The starting design is a nanobody modelled against the beta subunit of stonustoxin, possibly a single domain of it. Residues are numbered sequentially along each chain, not by an antibody scheme.

Target: MEVIEDQSHPDHPERFDSWVQVLCREGLTGRCYWEVEWRGAVTIGVTYRGITRRGRGYDSLLGFNNKSWSLKCYDDGYTAFYNDSSTVIPLLPSVSTRVGVYVDRPAGSLSFYTVSPGVGGSSHTLTLIHTFSTTFTQEDLLPGFGLYGPGSSVSLCVL

Starting design: QVQLVETGGGLVQAGGSLRLSCVASGGDFSIIAAGWFRQAPGKERDFVAGINITFGITYYQDSVKGRFTISRDNAKNTVYLQMNSLKPEDTAVYYCKARLLPLYNIDTVYDVWGRGTLVTVSS

The two are predicted to dock like this:
């Protein structure tokens, strides 16, 4: 589970052969929340482990098949993708470079938030970008990331 | 109110080991990330080790790689720092930091610091 900062990637079992995308190895259970720092043009997503890893088709592109969901992040906004559907999210007053991702498997929800400084300096406000509602199967569900622009980067936050 | 309490500090000879614990209490929350920082006299507080709780991914300052191990106990809201092969330059007050998500509302996450625990490594 790695920082992705350039367009060249070493071969790895959790990587895709045509798309600049990578998956985290550990499956999500119960209620999970993580934060991602990004810049440029990136995809932040969640997918079943069984997503196709080879080829240039939509069946291997995060959010463009029935095995995955994604938020495409740009300097000027967000677009949420699932299968044949897309939702352009209206431009917020400012675009945050930090996105929170929340999965509640029992409830069947996957939500994306901007993460921005709150009052008092030690709190951070979460503002909802989009929620996907679905019935998750028992298949392992993995975080995933993609890059699609020069100078783009995406990484899991630690503190 | 959420509190982090560090324990396990003390005096140890060079080459020795200590295990620090950081226990989070007070309120309904999930720890989503945690870390250890240290501050030697006259110096700024420096990052030592961190863990992303969701994925178990660990991060270490170069000077402690191979000697220190961060871990957590899922059931106890506790984060540990195992410190081996201690050196006099490891002497510092060690602080736990955590990023918390309240369990019942998803509109704010919080950074919380512990009070610190002193580690002294003698020659």
């Amino acid at each position: 589970m790695e920082v992705i900062e350039d367009q060249s990637h070493p071969d790895h079992p959790e990587r895709f052969d045509s798309w600049v995308q990578v998956l985290c190895r550990e499956g999500l259970t119960g209620r999970c929340y993580w934060e991602v720092e990004w810049r440029g043009a990136v995809t932040i997503g969640v997918t079943y482990r069984g997503i196709t890893r080879r080829g240039r088709g939509y069946d291997s592109l995060l959010g463009f098949n029935n095995k995955s969901w994604s938020l495409k992040c740009y300097d000027d906004g967000y677009t949420a993708f699932y299968n044949d559907s897309s939702t352009v999210i209206p431009l917020l007053p400012s675009v945050s470079t930090r996105v929170g991702v929340y999965v509640d498997r029992p409830a069947g929800s996957l939500s994306f938030y901007t993460v921005s400084p709150g009052v008092g300096g030690s709190s951070h406000t979460l503002t909802l970008i989009h929620t996907f509602s679905t019935t998750f199967t028992q298949e392992d569900l993995l975080p995933g990331f993609g890059l699609y622009g020069p100078g783009s980067s995406v990484s899991l936050c630690v503190l | 109110q959420v509190q982090l309490v560090e324990t396990g500090g003390g005096l140890v000879q060079a080459g020795g080991s200590l295990r620090l614990s950081c226990v989070a209490s007070g309120g309904d929350f999930s720890i989503i990330a945690a870390g250890w920082f240290r501050q030697a006299p006259g110096k700024e507080r420096d990052f030592v080790a961190g863990i992303n709780i969701t994925f178990g991914i660990t991060y270490y300052q170069d000077s402690v790689k191979g000697r220190f191990t961060i871990s957590r106990d899922n059931a106890k809201n506790t984060v540990y720092l195992q410190m081996n092969s201690l050196k006099p330059e490891d002497t510092a007050v060690y602080y736990c930091k955590a990023r918390l998500l309240p369990l019942y509302n998803i509109d704010t996450v919080y950074d919380v610091w512990g009070r610190g625990t002193l580690v002294t490594v003698s020659s």

The binder's CDR3 runs along target residues S122 to L126, making backbone hydrogen bonds, and reaches the target's Y33, Y102 and Y113. CDR2 sets F55 in a hydrophobic patch around the target's W34, while CDR1, CDR2 and the framework all help hold the target's C-terminal tail, C157 to L159. Nothing here is measured: the structures and every effect on binding are computed.

## A33->V

The binder's A33, in CDR1, rests against the target's L159. Predicted binding after A33->V is on par with that of the starting design, which remains the current lead. Valine adds contact with the target's V158, but the binder's N52 loses its hydrogen bond to the C157 backbone, and the two effects may cancel.

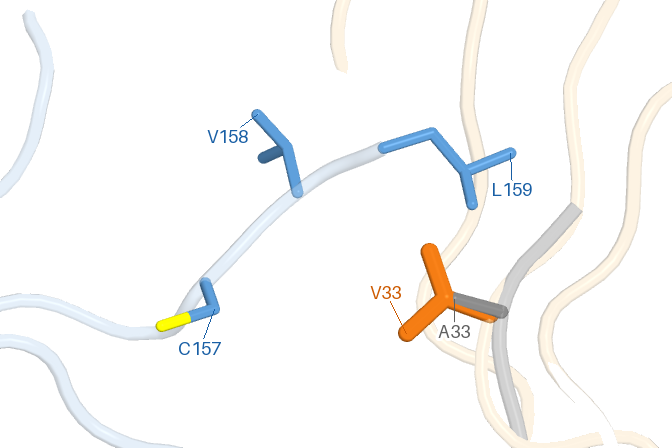
A33->V beside target C157, V158 and L159, with the old side chain gray, the new one orange and target residues blue. Dashes in these pictures mark polar contacts in a single prediction; the discussion ignores those that don't recur across predictions.

## I106->V

I106 in CDR3 leans on the target's Y102 and Y113. For the I106->V variant we'd expect binding to match the current lead's. Valine reaches both rings, so isoleucine's extra carbon seems dispensable.

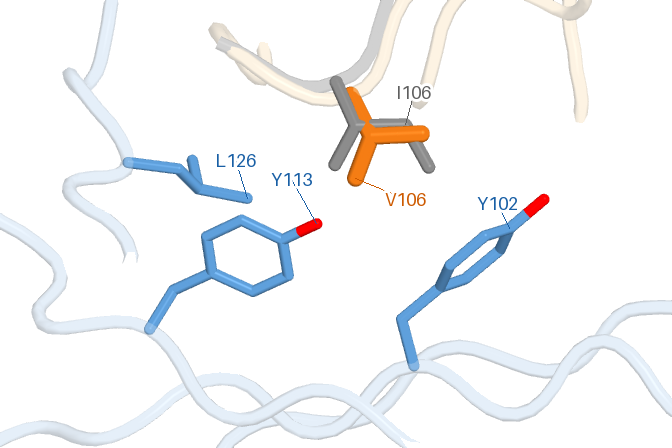
I106->V with target Y102, Y113 and L126.

## L101->M/V109->Y

In CDR3, L101 touches the target's Y33 and Y102, while V109 sits among Y33, H124 and L126 and pairs its backbone with H124. Relative to the current lead, these edits weaken the predicted interaction. The variant has no reliable placement. Tyrosine may crowd the site valine fills, but neither edit can be blamed alone.

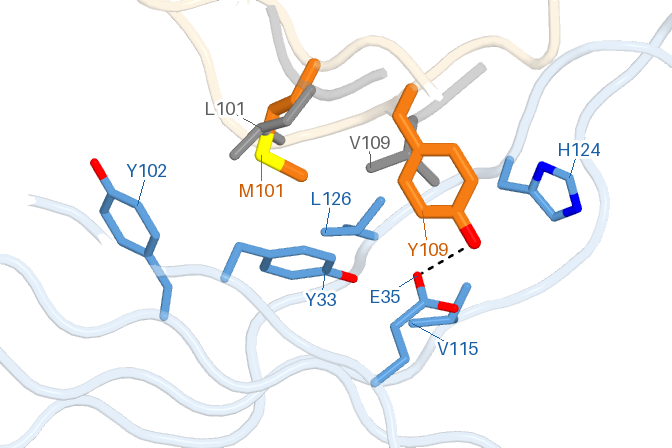
L101->M/V109->Y near target Y33, Y102, H124 and L126.

## F55->L

The binder's F55 nestles among the target's L28, W34, P143 and L156. In the model, F55->L performs as well as the current lead. Leucine gives up L28 but keeps the others, suggesting that this patch does not need an aromatic ring.

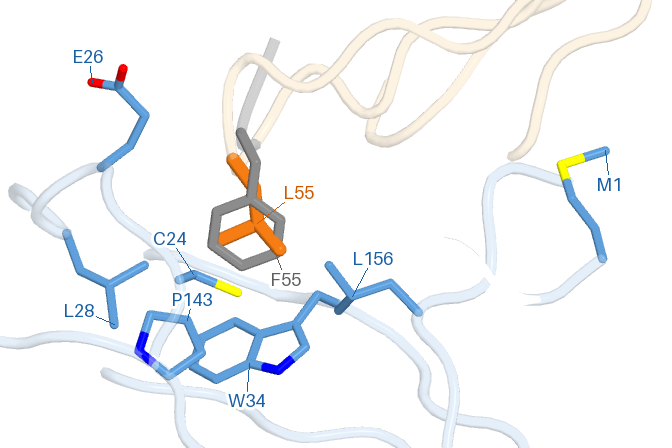
F55->L with target L28, W34, P143 and L156.

## G35->M/F55->P

G35 in CDR1 only grazes the target's L159, and F55 occupies the W34 patch. The G35->M/F55->P variant's predicted binding underperforms the current lead. Its position on the target is uncertain. Proline could distort CDR2, or methionine could crowd the tail; the pair does not tell us which.

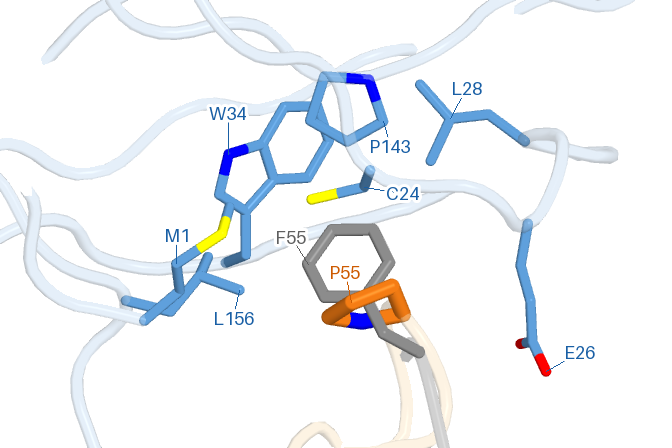
F55->P with target L28, W34, P143 and L156.

## D28->T/S30->I

Neither D28 nor S30, both in CDR1, makes steady contact with the target. Predicted binding after D28->T/S30->I is better than that of the current lead, and both edits carry forward. I30 lies against the target's R31, C32, Y33 and Y102, while T28 just brushes R31. The new hydrophobic contact is a plausible cause, though neither edit is tested alone.

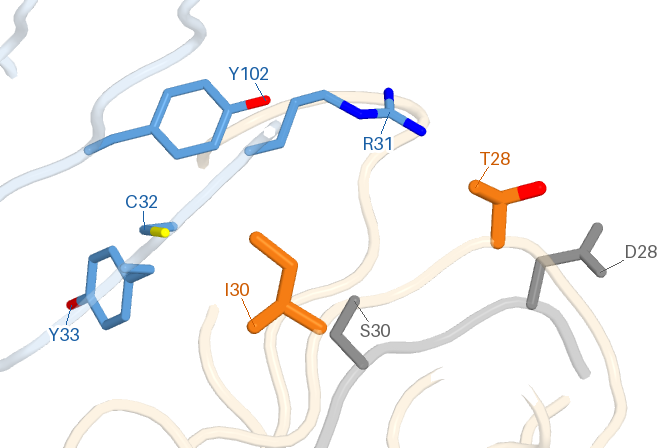
D28->T/S30->I with target R31, C32, Y33 and Y102.

## Y59->Q/D107->R

Y59 in CDR2 touches the target's V158 and now hydrogen-bonds to the L159 backbone; D107 in CDR3 pairs its backbone with L126. We'd expect Y59->Q/D107->R to bind about as well as the current lead, which stays. Glutamine keeps V158 but loses the hydrogen bond, while the binder's F47 and N52 pick up tail contacts. R107 preserves the backbone pairing, which probably explains why charge reversal is tolerated.

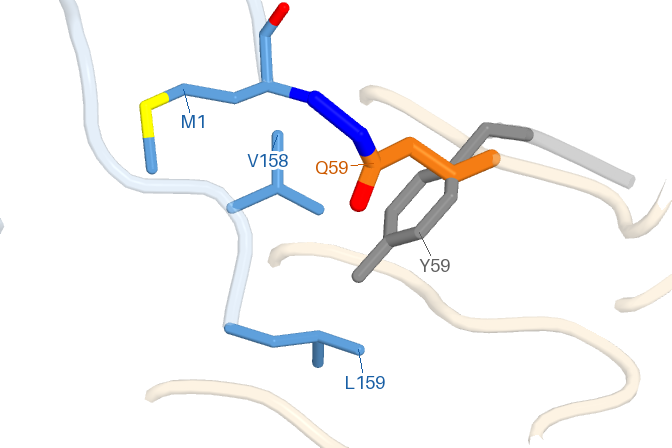
Y59->Q with target M1, V158 and L159.

## F55->L with T28 and I30

In the current lead, F55 contacts the target's C24, W34, P143 and L156. F55->L makes the modelled interaction neither stronger nor weaker. Leucine retains only P143 and L156, which may be the part of the patch that matters.

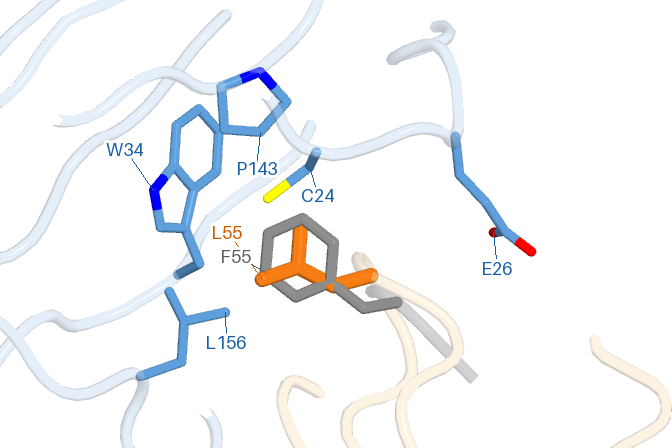
F55->L with target C24, W34, P143 and L156.

## Y59->H

Here the binder's Y59, with its V158 contact and hydrogen bond to the target's L159, changes alone. Y59->H is predicted to perform on par with the current lead. Like glutamine, histidine keeps V158 and drops the bond, so that bond appears to contribute little.

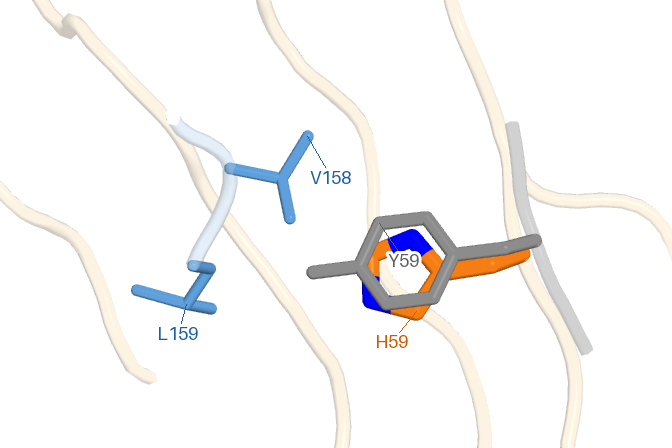
Y59->H with target V158 and L159.

## D111->K

D111 in CDR3 pairs its backbone with the target's S122 and hydrogen-bonds to H124. The D111->K variant's computed binding parallels the current lead's. Lysine keeps the pairing, lies against S122 and trades the H124 bond for one to the G121 backbone. Main chain seems to matter more than charge here.

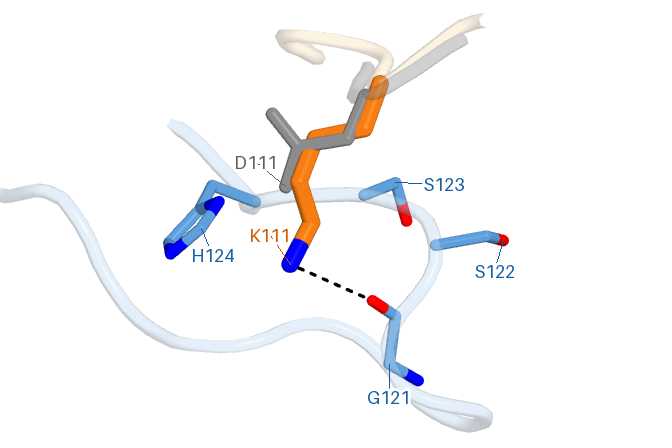
D111->K with target G121, S122, S123 and H124.

## R99->Q/Y110->F

In CDR3, R99 forms a salt bridge with the target's E35 and hydrogen-bonds to H124, but also sits near the positive R98. Y110 rests on the target's S123. Predicted binding after R99->Q/Y110->F is level with the current lead's. Q99 loses arginine's contacts and touches L159 instead, while F110 stays on S123. Relief of the repulsion may offset the lost salt bridge.

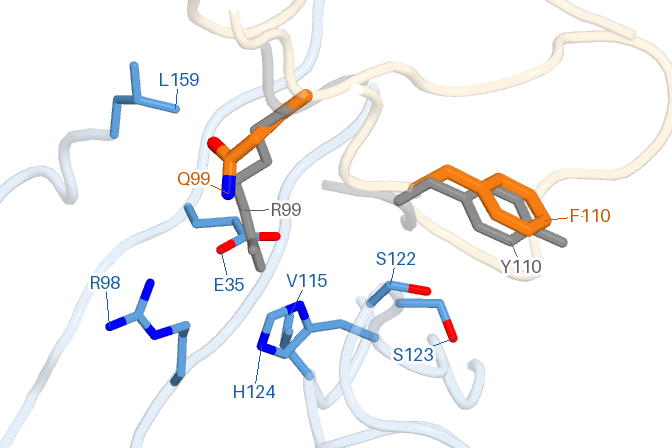
R99->Q/Y110->F with target E35, R98, S123, H124 and L159.

## I106->W/D107->W

The binder's I106 meets the target's Y102 and Y113, and D107 pairs with the L126 backbone. For I106->W/D107->W we'd expect binding far weaker than the current lead's. No dependable binding mode emerges. Two adjacent tryptophans are probably too bulky for this stretch of CDR3, though either might be responsible.

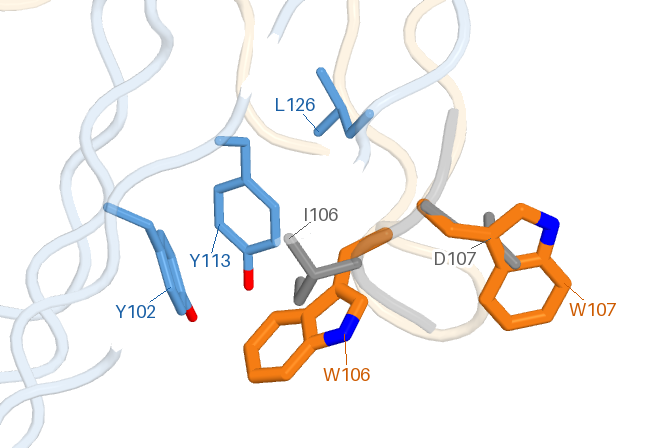
I106->W/D107->W with target Y102, Y113 and L126.

## L101->R

The binder's L101 now rests on the target's Y33. Relative to the current lead, L101->R makes the predicted interaction much weaker. The model cannot place this variant with confidence. A long, charged side chain likely fits poorly on a surface suited to a compact hydrophobic one.

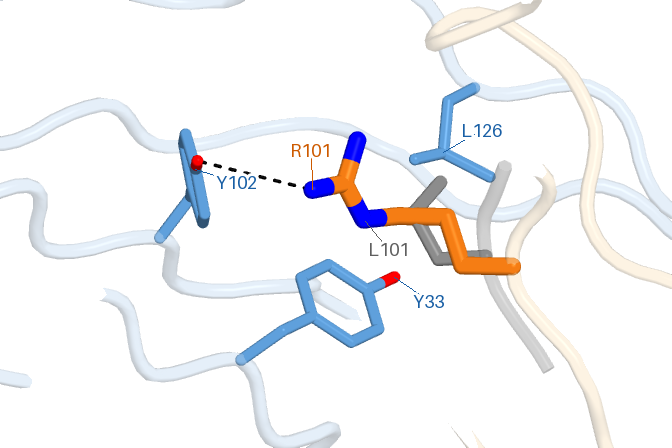
L101->R with target Y33, Y102 and L126.

## A33->V with T28 and I30

The binder's A33 still touches the target's L159. In the model, A33->V performs better than the current lead, and it carries forward. Valine again spans V158 and L159, this time with no accompanying loss elsewhere. Fuller packing against the tail may be the gain, but it evidently depends on the surrounding sequence.

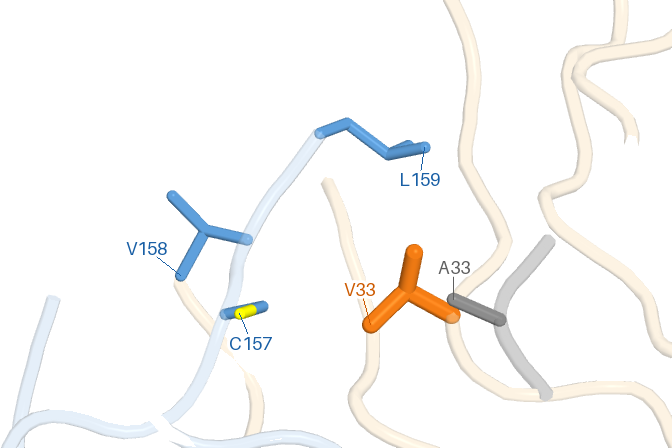
A33->V with target C157, V158 and L159.

## Y110->L

The binder's Y110 lies over the target's S123. The Y110->L variant's predicted binding parallels the current lead's, so tyrosine stays. Leucine covers S123 too, and the binder's D111 gains a hydrogen bond to H124. With phenylalanine also tolerated, neither hydroxyl nor ring looks essential.

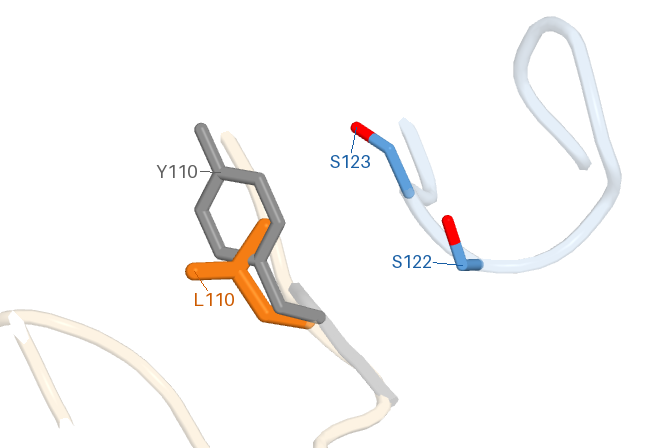
Y110->L with target S122 and S123.

## N52->V

N52 in CDR2 by now only skims the target's L156 and C157. Predicted binding after N52->V is better than that of the current lead, and the edit is kept. Valine itself makes just glancing contact with C157 and V158, but the binder's R99 gains a hydrogen bond to the V158 backbone and contact with L159. The benefit may be indirect, through better seating of the tail.

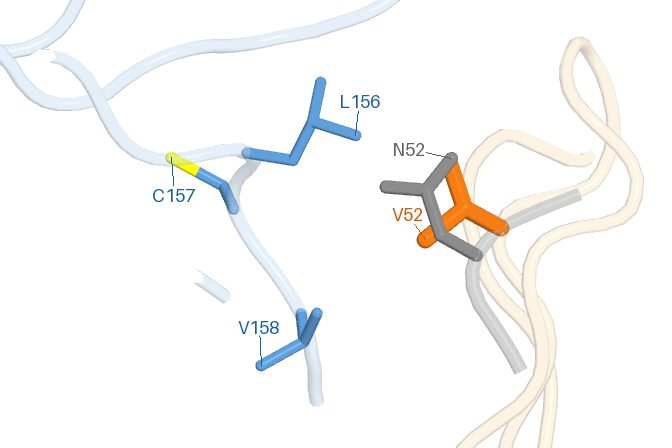
N52->V with target L156, C157 and V158.

## L101->F

The binder's L101 remains against the target's Y33. For L101->F we'd expect binding weaker than the current lead's, so leucine stays. Phenylalanine reaches Y33, Y102 and L126, so the contacts do not explain the loss. Since every replacement tried here is predicted to bind worse, methionine as part of a pair, leucine's size and shape may be what fits.

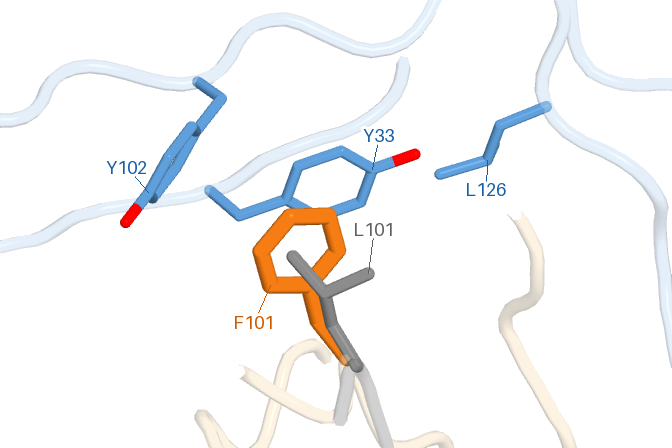
L101->F with target Y33, Y102 and L126.

## What the target wants

The best design overall carries D28->T/S30->I/A33->V/N52->V. Its interface is confidently modelled, and its predicted binding is far better than the starting design's.

Final design: QVQLVETGGGLVQAGGSLRLSCVASGGTFIIIVAGWFRQAPGKERDFVAGIVITFGITYYQDSVKGRFTISRDNAKNTVYLQMNSLKPEDTAVYYCKARLLPLYNIDTVYDVWGRGTLVTVSS

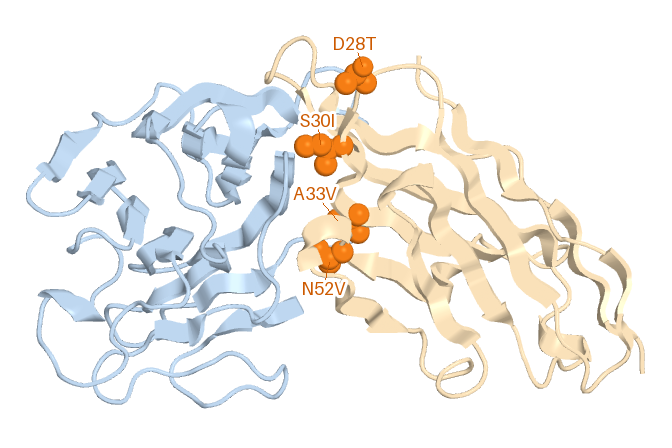
The final complex, with the target pale blue, the binder pale orange and side chains that differ from the start as orange spheres.

The predictions favor compact hydrophobic side chains around the target's Y33, Y102 and Y113: the binder's I30 (introduced with T28), I32, L101, V109, and isoleucine or valine at 106. At the target's C-terminal tail, they favor valine at binder positions 33 and 52, at least once T28 and I30 are present. Position 55 takes phenylalanine or leucine against the target's P143 and L156.

Binder residues 107, 109 and 111 hold the target's S122 to L126 stretch through backbone hydrogen bonds, and charge at 107 or 111 appears to matter little. Positions 59 and 110 are also permissive, and R99's salt bridge seems dispensable.

The predictions argue against arginine or phenylalanine at 101, and against the pairs L101->M/V109->Y, G35->M/F55->P and I106->W/D107->W. They favor modest hydrophobic additions at loosely engaged positions over extra bulk where CDR3 already fits.